# Nanobody mutations against a DUF4440 domain-containing protein

The target is a DUF4440 domain-containing protein from Bacteroidota.

Target sequence: MDKIKITRENVVEAENKLFSAQLVSDVDILNQLLHDDLVALAPTGQILTKEMDLYAHKAKTMIIEDASTEIDNIEIMGDTALSIVTMTAKGKMMGTPIEGKFRYLRVWKRFDDTLKVIGASFMQLLD

Starting nanobody, numbered sequentially along the chain: EVQLVESGGGVVQPGGSLRLSCVASRIILSKIVIAWYRQTPGNQRDWLATIALDDRTKYADSVKGRFTVSRDNAKNTVYLQMNSLRPEDTALYYCRDLNNTYWGQGTLVTVSS

In silico complex, binder last:
Amino acid sequence: MDKIKITRENVVEAENKLFSAQLVSDVDILNQLLHDDLVALAPTGQILTKEMDLYAHKAKTMIIEDASTEIDNIEIMGDTALSIVTMTAKGKMMGTPIEGKFRYLRVWKRFDDTLKVIGASFMQLLD
Amino acid sequence: EVQLVESGGGVVQPGGSLRLSCVASRIILSKIVIAWYRQTPGNQRDWLATIALDDRTKYADSVKGRFTVSRDNAKNTVYLQMNSLRPEDTALYYCRDLNNTYWGQGTLVTVSS
Repeated sequence: MDKIKITRENVVEAENKLFSAQLVSDVDILNQLLHDDLVALAPTGQILTKEMDLYAHKAKTMIIEDASTEIDNIEIMGDTALSIVTMTAKGKMMGTPIEGKFRYLRVWKRFDDTLKVIGASFMQLLD
Repeated sequence: EVQLVESGGGVVQPGGSLRLSCVASRIILSKIVIAWYRQTPGNQRDWLATIALDDRTKYADSVKGRFTVSRDNAKNTVYLQMNSLRPEDTALYYCRDLNNTYWGQGTLVTVSS
């Protein structure tokens, strides 16, 4: 049985869906796109889990107001893909205004007919 | 090349209404996040409203309750319904695919008595 190969278009669609879910704090879609064992690195070095990300959205401690994204790169490696995405965003974290330009590295892996994020790191870019 | 074309701008009196349209070519609007912005001379573009893939919407405080963003996937069009217009709503209005950095020409709205 031939496996469905990851295409660039699959990764672009997954990234767009993730961005949309983040903008409106759609925890159901985030739950679908994030692997249960996801680990991510914050710019501070803090290790973030899926549960922490979902909670921040559910509790409205992370609110994205104005944002846009650009996919800088996609590298496909079998059933895994890396994406590099730059997001310009304004919002609030724990009620504190945040604004900045952020670059993400995300690792996507195919599970049957879906892509899930299994790892991520992000940093704030200096203007 | 993706193109989003704004239309529906014009001159309207205070308290009036306009509906702006954003028509896309070469892209399916139901697969991207769309937002409306406006710009007055000498200022940065201000975010107004966003419509997500699941049609959930968000609004800037300055337009909440007066502006409504919606999408008609059959027509590949996003709308901005603007009600209770004020002179300070005079601006060049843009729709934008938030999954990229393109800006179009915009459509001019003038609110003047």

All structures here are computed, and every verdict on binding comes from a prediction rather than a measurement.

## Trial 1: A52V

The CDR2 mutation A52V is predicted to strengthen binding. The binder's Ala52 rests against Val24 on a target helix, and valine keeps that contact while also reaching the target's Leu23. Its branched side chain probably covers this hydrophobic patch more fully than a lone methyl group can. The variant becomes the parent, the design on which further mutations are made.

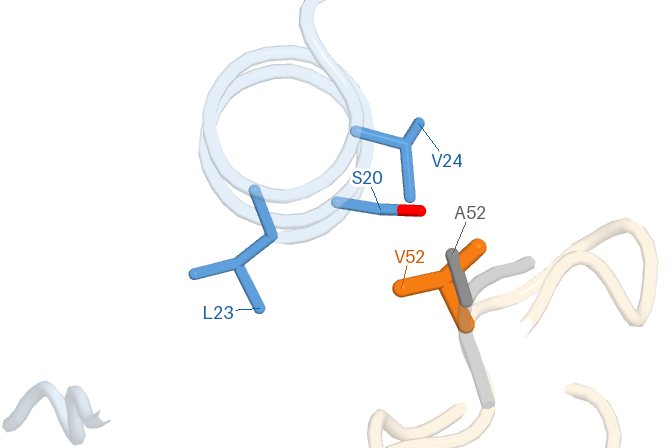
A52V beside target Ser20, Leu23 and Val24, with the old side chain in gray, the new one in orange and the target's residues in blue. Each close-up shows one of several predicted models, with close polar atoms joined by dashes; the text counts only contacts that most of the models share.

## Trial 2: R56D/T101V

R56D in CDR2 and T101V in CDR3 are together predicted to be neutral. The binder's Arg56 lies against target Val24 and Asp26, forming a salt bridge with the latter. Aspartate still touches Val24 but puts a negative charge near Asp26. At binder position 101, threonine and valine alike only graze target Glu70. The salt bridge appears dispensable, although the two mutations could be offsetting each other. The parent is unchanged.

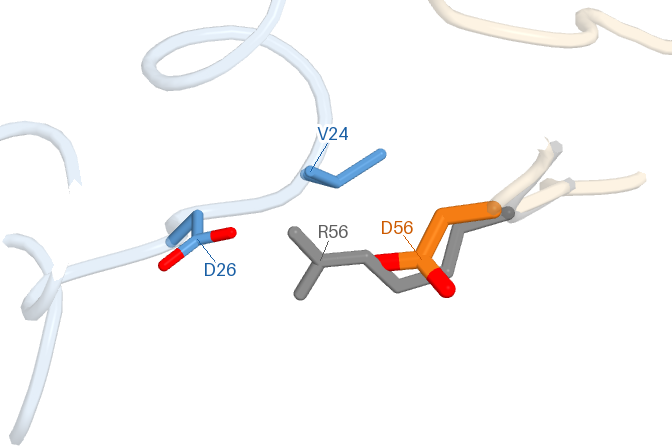
R56D with target Val24 and Asp26.

## Trial 3: K58T

Replacing Lys58 in CDR2 with threonine is predicted to be harmless but brings no gain. The lysine donates hydrogen bonds to the backbone of target Leu23 and Ile64 and leans on target Val24. The shorter threonine loses these bonds and keeps only a faint contact with Val24. This suggests that the bonds add little net stability, perhaps because water can satisfy the same groups. Lys58 stays.

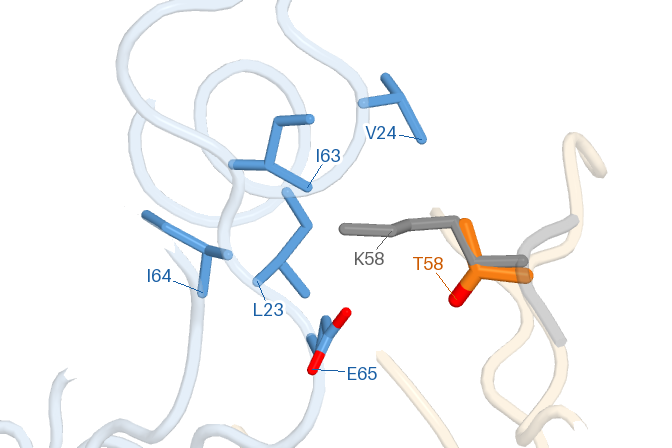
K58T with target Leu23, Val24, Ile63, Ile64 and Glu65.

## Trial 4: D54K

The predicted effect of D54K, a charge reversal in CDR2, is strongly negative. In the parent, Asp54 sits near the target's Asp26, so lysine might seem to replace repulsion with attraction. Yet the variant cannot be placed reliably on the target, and the parent's contacts do not explain why. A nearby like charge is evidently not reason enough to reverse a residue's charge, and Asp54 is retained.

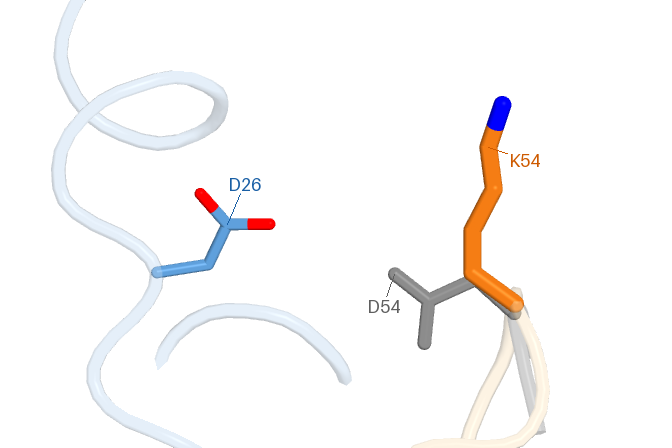
D54K near target Asp26, with the variant superimposed on the parent's pose.

## Trial 5: R96G/N100T

The CDR3 pair R96G/N100T is predicted to be highly deleterious. The parent's Arg96 makes only marginal contact with target Ser68, while its Asn100 forms a main-chain hydrogen bond with the backbone of Thr69 on a target strand. The variant has no dependable binding geometry from which to read new contacts. Glycine may loosen the base of CDR3 and disturb its pairing with the strand, but this trial cannot separate the two mutations. Neither is kept.

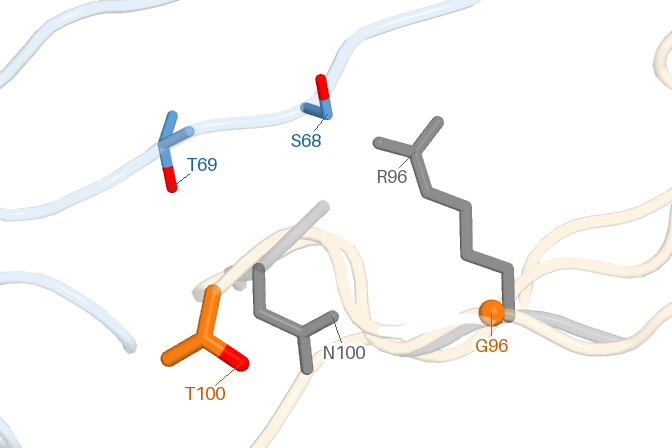
R96G/N100T with target Ser68 and Thr69.

## Trial 6: V52L

Enlarging Val52 in CDR2 to leucine is predicted to weaken binding. Leucine still meets target Leu23 and Val24, but the neighboring contacts change. The binder's Leu53 gains a contact with target Asn16 and loses its backbone hydrogen bond to target Ser20, and the binder's Arg56 comes away from Val24. The longer side chain seems to push the loop out of its seat. Taken with trial 1, this points to a site where alanine is too small and leucine too long. The parent keeps valine.

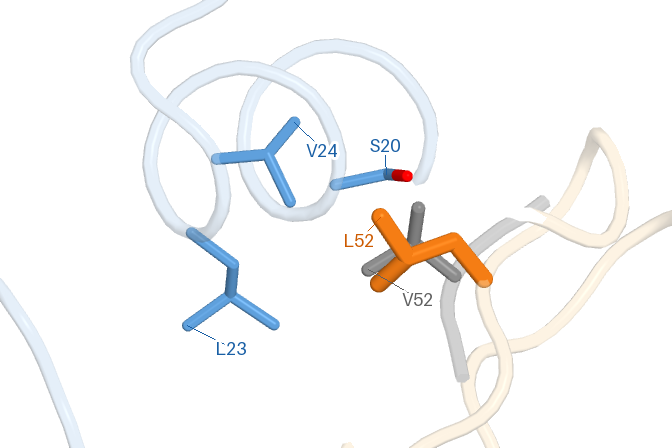
V52L with target Ser20, Leu23 and Val24.

## Trial 7: L53H/T101R

Combining L53H in CDR2 with T101R in CDR3 is predicted to be very harmful. The parent's Leu53 lies along target Lys17 and Ser20, with a backbone hydrogen bond to Ser20, and its Thr101 just brushes target Glu70. Arginine could in principle pair with that glutamate, but no trustworthy complex emerges. The polar histidine ring may fit the helix poorly, or arginine may be too bulky beside the strand. The parent stands.

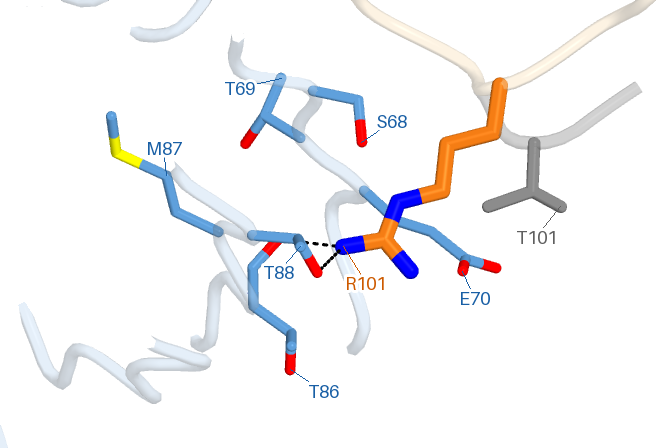
T101R with target Ser68, Thr69, Glu70, Thr86, Met87 and Thr88.

## Trial 8: L98A/N99S

L98A/N99S shortens two adjacent CDR3 side chains and is predicted to be beneficial. Like the leucine it replaces, the binder's Ala98 touches target Phe19 and bonds backbone to backbone with target Thr69, though it gives up contact with target Ser68. The binder's Asn99 hydrogen-bonds to target Asn16 and Thr69, whereas serine only skims those residues and Glu70.

Since contacts are lost, they do not account for the gain. One possibility is that smaller side chains let the loop settle against the strand with less strain. Both mutations enter the parent, with their separate contributions unknown.

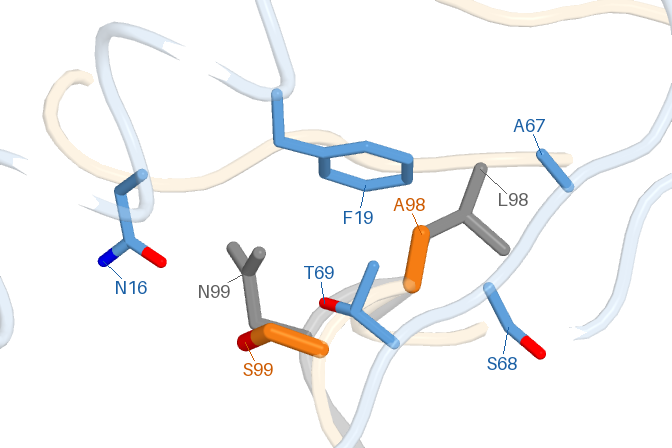
L98A/N99S with target Asn16, Phe19, Ala67, Ser68 and Thr69.

## Trial 9: R96K

R96K, at the base of CDR3, is predicted to leave binding about the same. Lysine, like arginine, has only a glancing contact with target Ser68. Both side chains are long and positively charged, which may be why one can stand in for the other. With nothing gained, Arg96 remains in the parent.

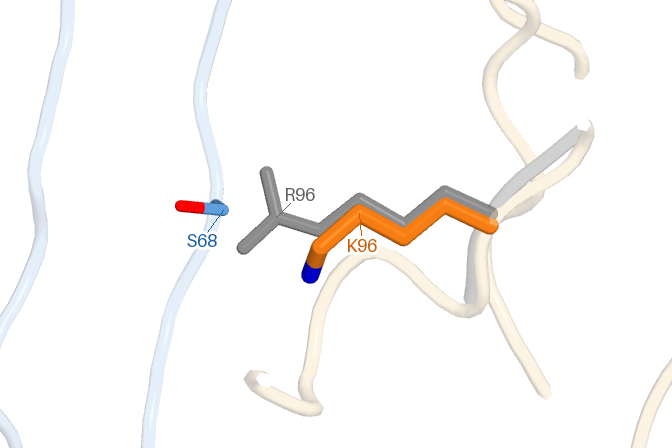
R96K beside target Ser68.

## Trial 10: R96S

At the same position, R96S is predicted to weaken binding sharply. The parent's Arg96 hardly reaches target Ser68, yet with serine the nanobody finds no well-defined position on the target. So light a contact does not explain so large a loss. Lysine is tolerated here, while the serine variant and the glycine-containing pair both fare badly, so length, positive charge or both probably matter. Such a residue could support the loop or complement the acidic target strand. The mutation is dropped.

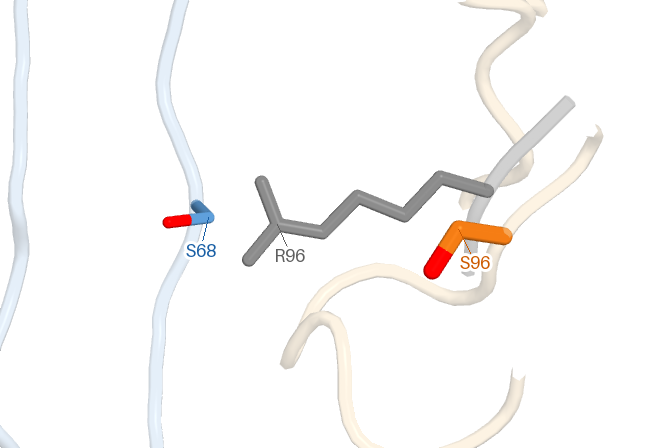
R96S beside target Ser68.

## Trial 11: K31Y/K58V

For K31Y in CDR1 together with K58V in CDR2, the predicted effect is strongly negative. The parent's Lys31 lightly touches target Glu13 and Asn16, and tyrosine retains only the touch on Asn16. The binder's Val58 cannot make the lysine's hydrogen bonds to the backbone of target Leu23 and Ile64, and its contact with target Val24 fades. Elsewhere, binder Val33 loses target Leu23, and binder Asp61 comes close to the like-charged target Glu65.

Because K58T is neutral in trial 3, the lost hydrogen bonds alone are an unlikely cause. The tyrosine, the valine or the removal of two positive charges facing an acidic surface could be responsible. Both lysines stay.

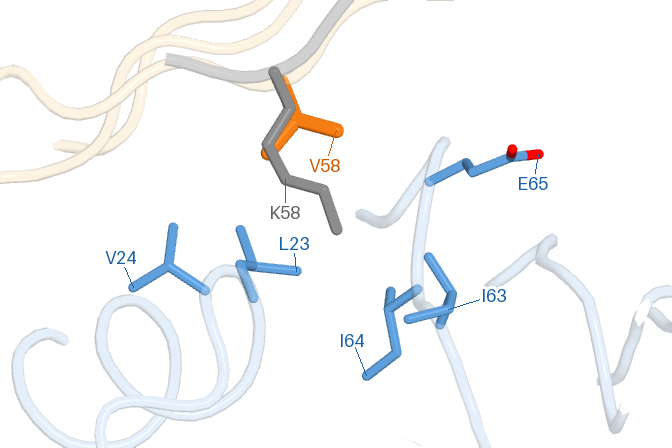
K58V with target Leu23, Val24, Ile63, Ile64 and Glu65.

## Trial 12: L53D/N100Q

L53D in CDR2, paired with N100Q in CDR3, is predicted to be severely deleterious. In the parent, Leu53 sits against target Ser20 and makes a backbone hydrogen bond to it, while Asn100 pairs its backbone with that of target Thr69. The variant's placement is too uncertain to assign contacts. Pressing aspartate against the helix could carry a desolvation cost. Trial 7 also fits a preference for a nonpolar residue at binder position 53, but each trial includes a second mutation. The parent is kept.

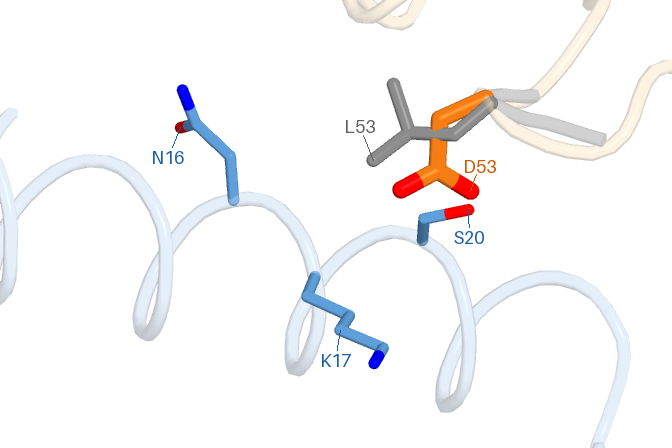
L53D near target Asn16, Lys17 and Ser20, with the variant overlaid on the parent's pose.

## Trial 13: D55G

Changing Asp55 in CDR2 to glycine is predicted to be helpful. Neither residue has a lasting contact with the target, and the differences appear elsewhere. Binder Lys31 gains a backbone hydrogen bond to target Asn16, binder Leu53 reaches target Lys17, and binder Ala98 trades target Phe19 for Ser68. The benefit is presumably indirect: glycine may ease the CDR2 turn, and removing a negative charge may suit the acidic target. Gly55 is carried forward.

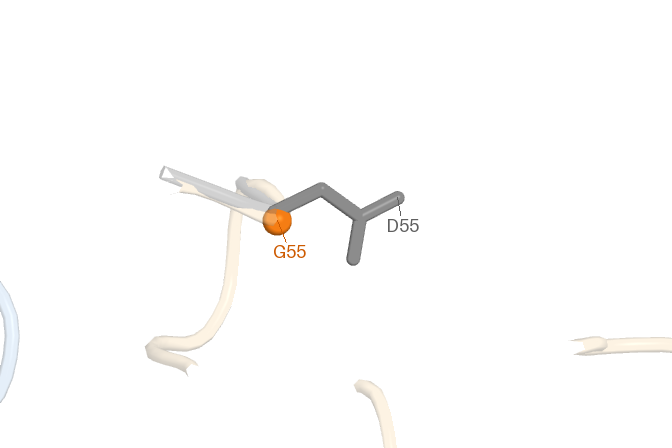
D55G, with no target residue near enough to be drawn.

## Trial 14: L29V/T101N

The predicted effect of L29V in CDR1 with T101N in CDR3 is positive. Binder position 29 has no consistent target contact before or after, and Asn101 rests on target Glu70 as threonine does in the parent. Beyond the mutated sites, binder Arg96 gains a salt bridge with target Asp66, binder Ala98 recovers target Phe19, and binder Asn100 loses its backbone bond to target Thr69. A small repositioning of the loops may underlie the gain, though it cannot be assigned to either mutation. Both join the parent.

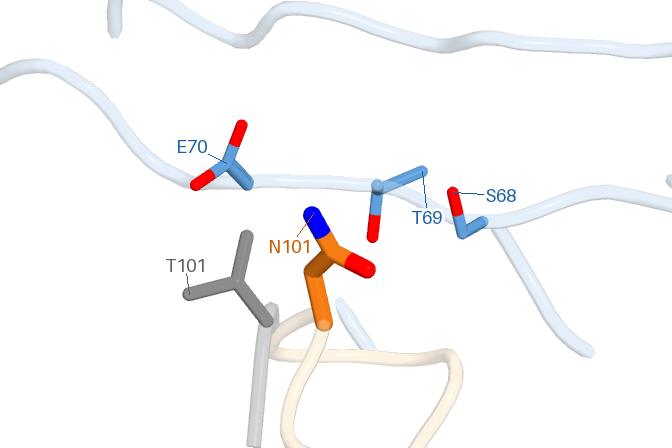
T101N with target Ser68, Thr69 and Glu70.

## Trial 15: K31R

The CDR1 mutation K31R is predicted to be neutral. In this parent, Lys31 forms a salt bridge with target Glu13 and a backbone hydrogen bond to target Asn16, and arginine reproduces both. Either long, positive side chain appears to serve at this part of the helix. The parent retains lysine.

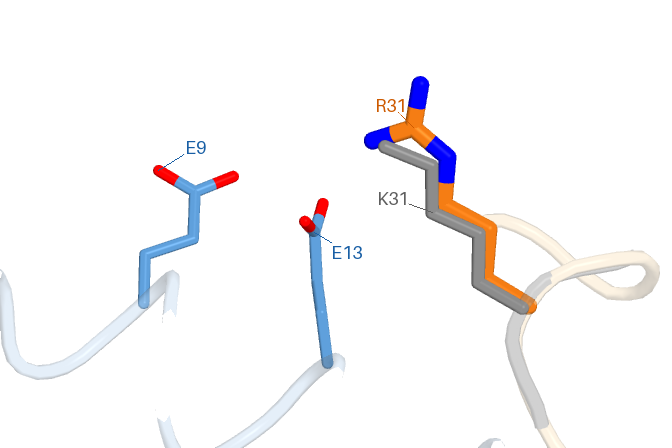
K31R with target Glu9 and Glu13.

## Trial 16: T50I/V52R

T50I/V52R, both in CDR2, is predicted to weaken binding greatly. The parent's Thr50 sits at the fringe of target Leu23 and Glu65, while its Val52 nestles against target Ser20, Leu23 and Val24. No credible bound arrangement is found for the variant. Given that even leucine is unfavorable at position 52, a long, charged arginine is a plausible cause, although Ile50 may contribute. Neither mutation is adopted.

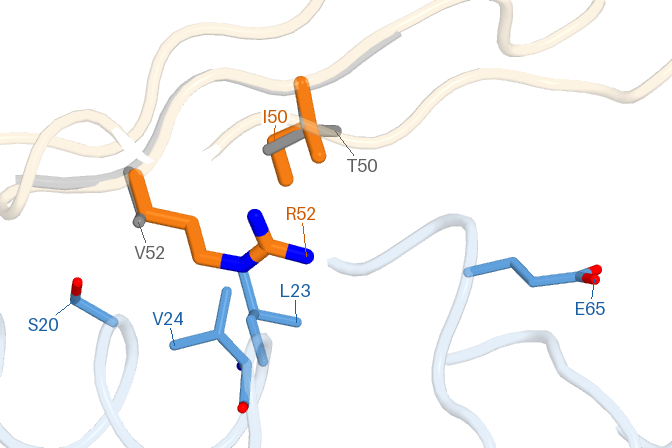
T50I/V52R near target Ser20, Leu23, Val24 and Glu65, with the variant superimposed on the parent's pose.

## The best design: L29V/A52V/D55G/L98A/N99S/T101N

The variant from trial 14 is the best overall and is predicted to bind much more strongly than the starting nanobody, with a confidently modelled interface.

Final sequence: EVQLVESGGGVVQPGGSLRLSCVASRIIVSKIVIAWYRQTPGNQRDWLATIVLDGRTKYADSVKGRFTVSRDNAKNTVYLQMNSLRPEDTALYYCRDASNNYWGQGTLVTVSS

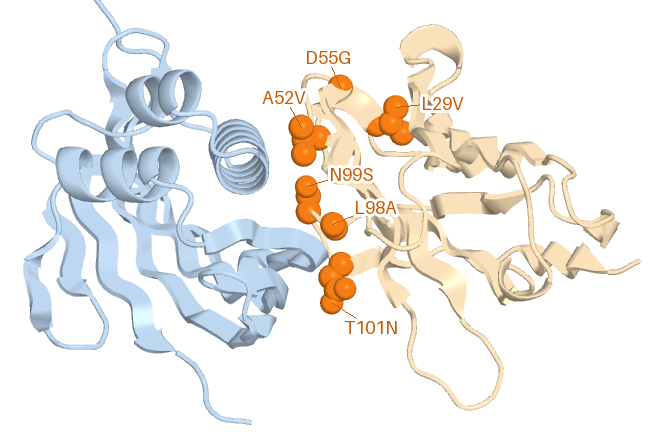
The whole final complex, with the target in pale blue, the binder in pale orange and the side chains that differ from the start as orange spheres.

## What the predictions favor against this target

Along the target helix, the predictions favor nonpolar side chains of closely matched size. Binder Val33 and Val52 together cover target Phe19, Ser20, Leu23 and Val24, while binder Leu53 lies over target Asn16, Lys17 and Ser20. Valine is the best residue tried at position 52, and glycine is preferred to aspartate at nearby position 55.

Along the target strand, the binder's framework residues Tyr37 and Trp47 cover Glu65 and Asp66, with Tyr37 hydrogen-bonding to Asp66; neither is tested by mutation. In CDR3, the small Ala98 and Ser99 are favored as a pair and hold target Thr69 through backbone hydrogen bonds, while Asn101 meets target Glu70.

Long, positive side chains suit binder positions 31 and 96, which face target Glu13 and Asp66 in the final model, and lysine or arginine serves at either. The polar contacts of binder Arg56 and Lys58 appear more dispensable. The predictions argue against a short residue at binder position 96, a side chain larger than valine at 52 and lysine at 54. On the less certain evidence of paired mutations, they also discourage polar replacements for Leu53 and removing the positive charges at 31 and 58 together.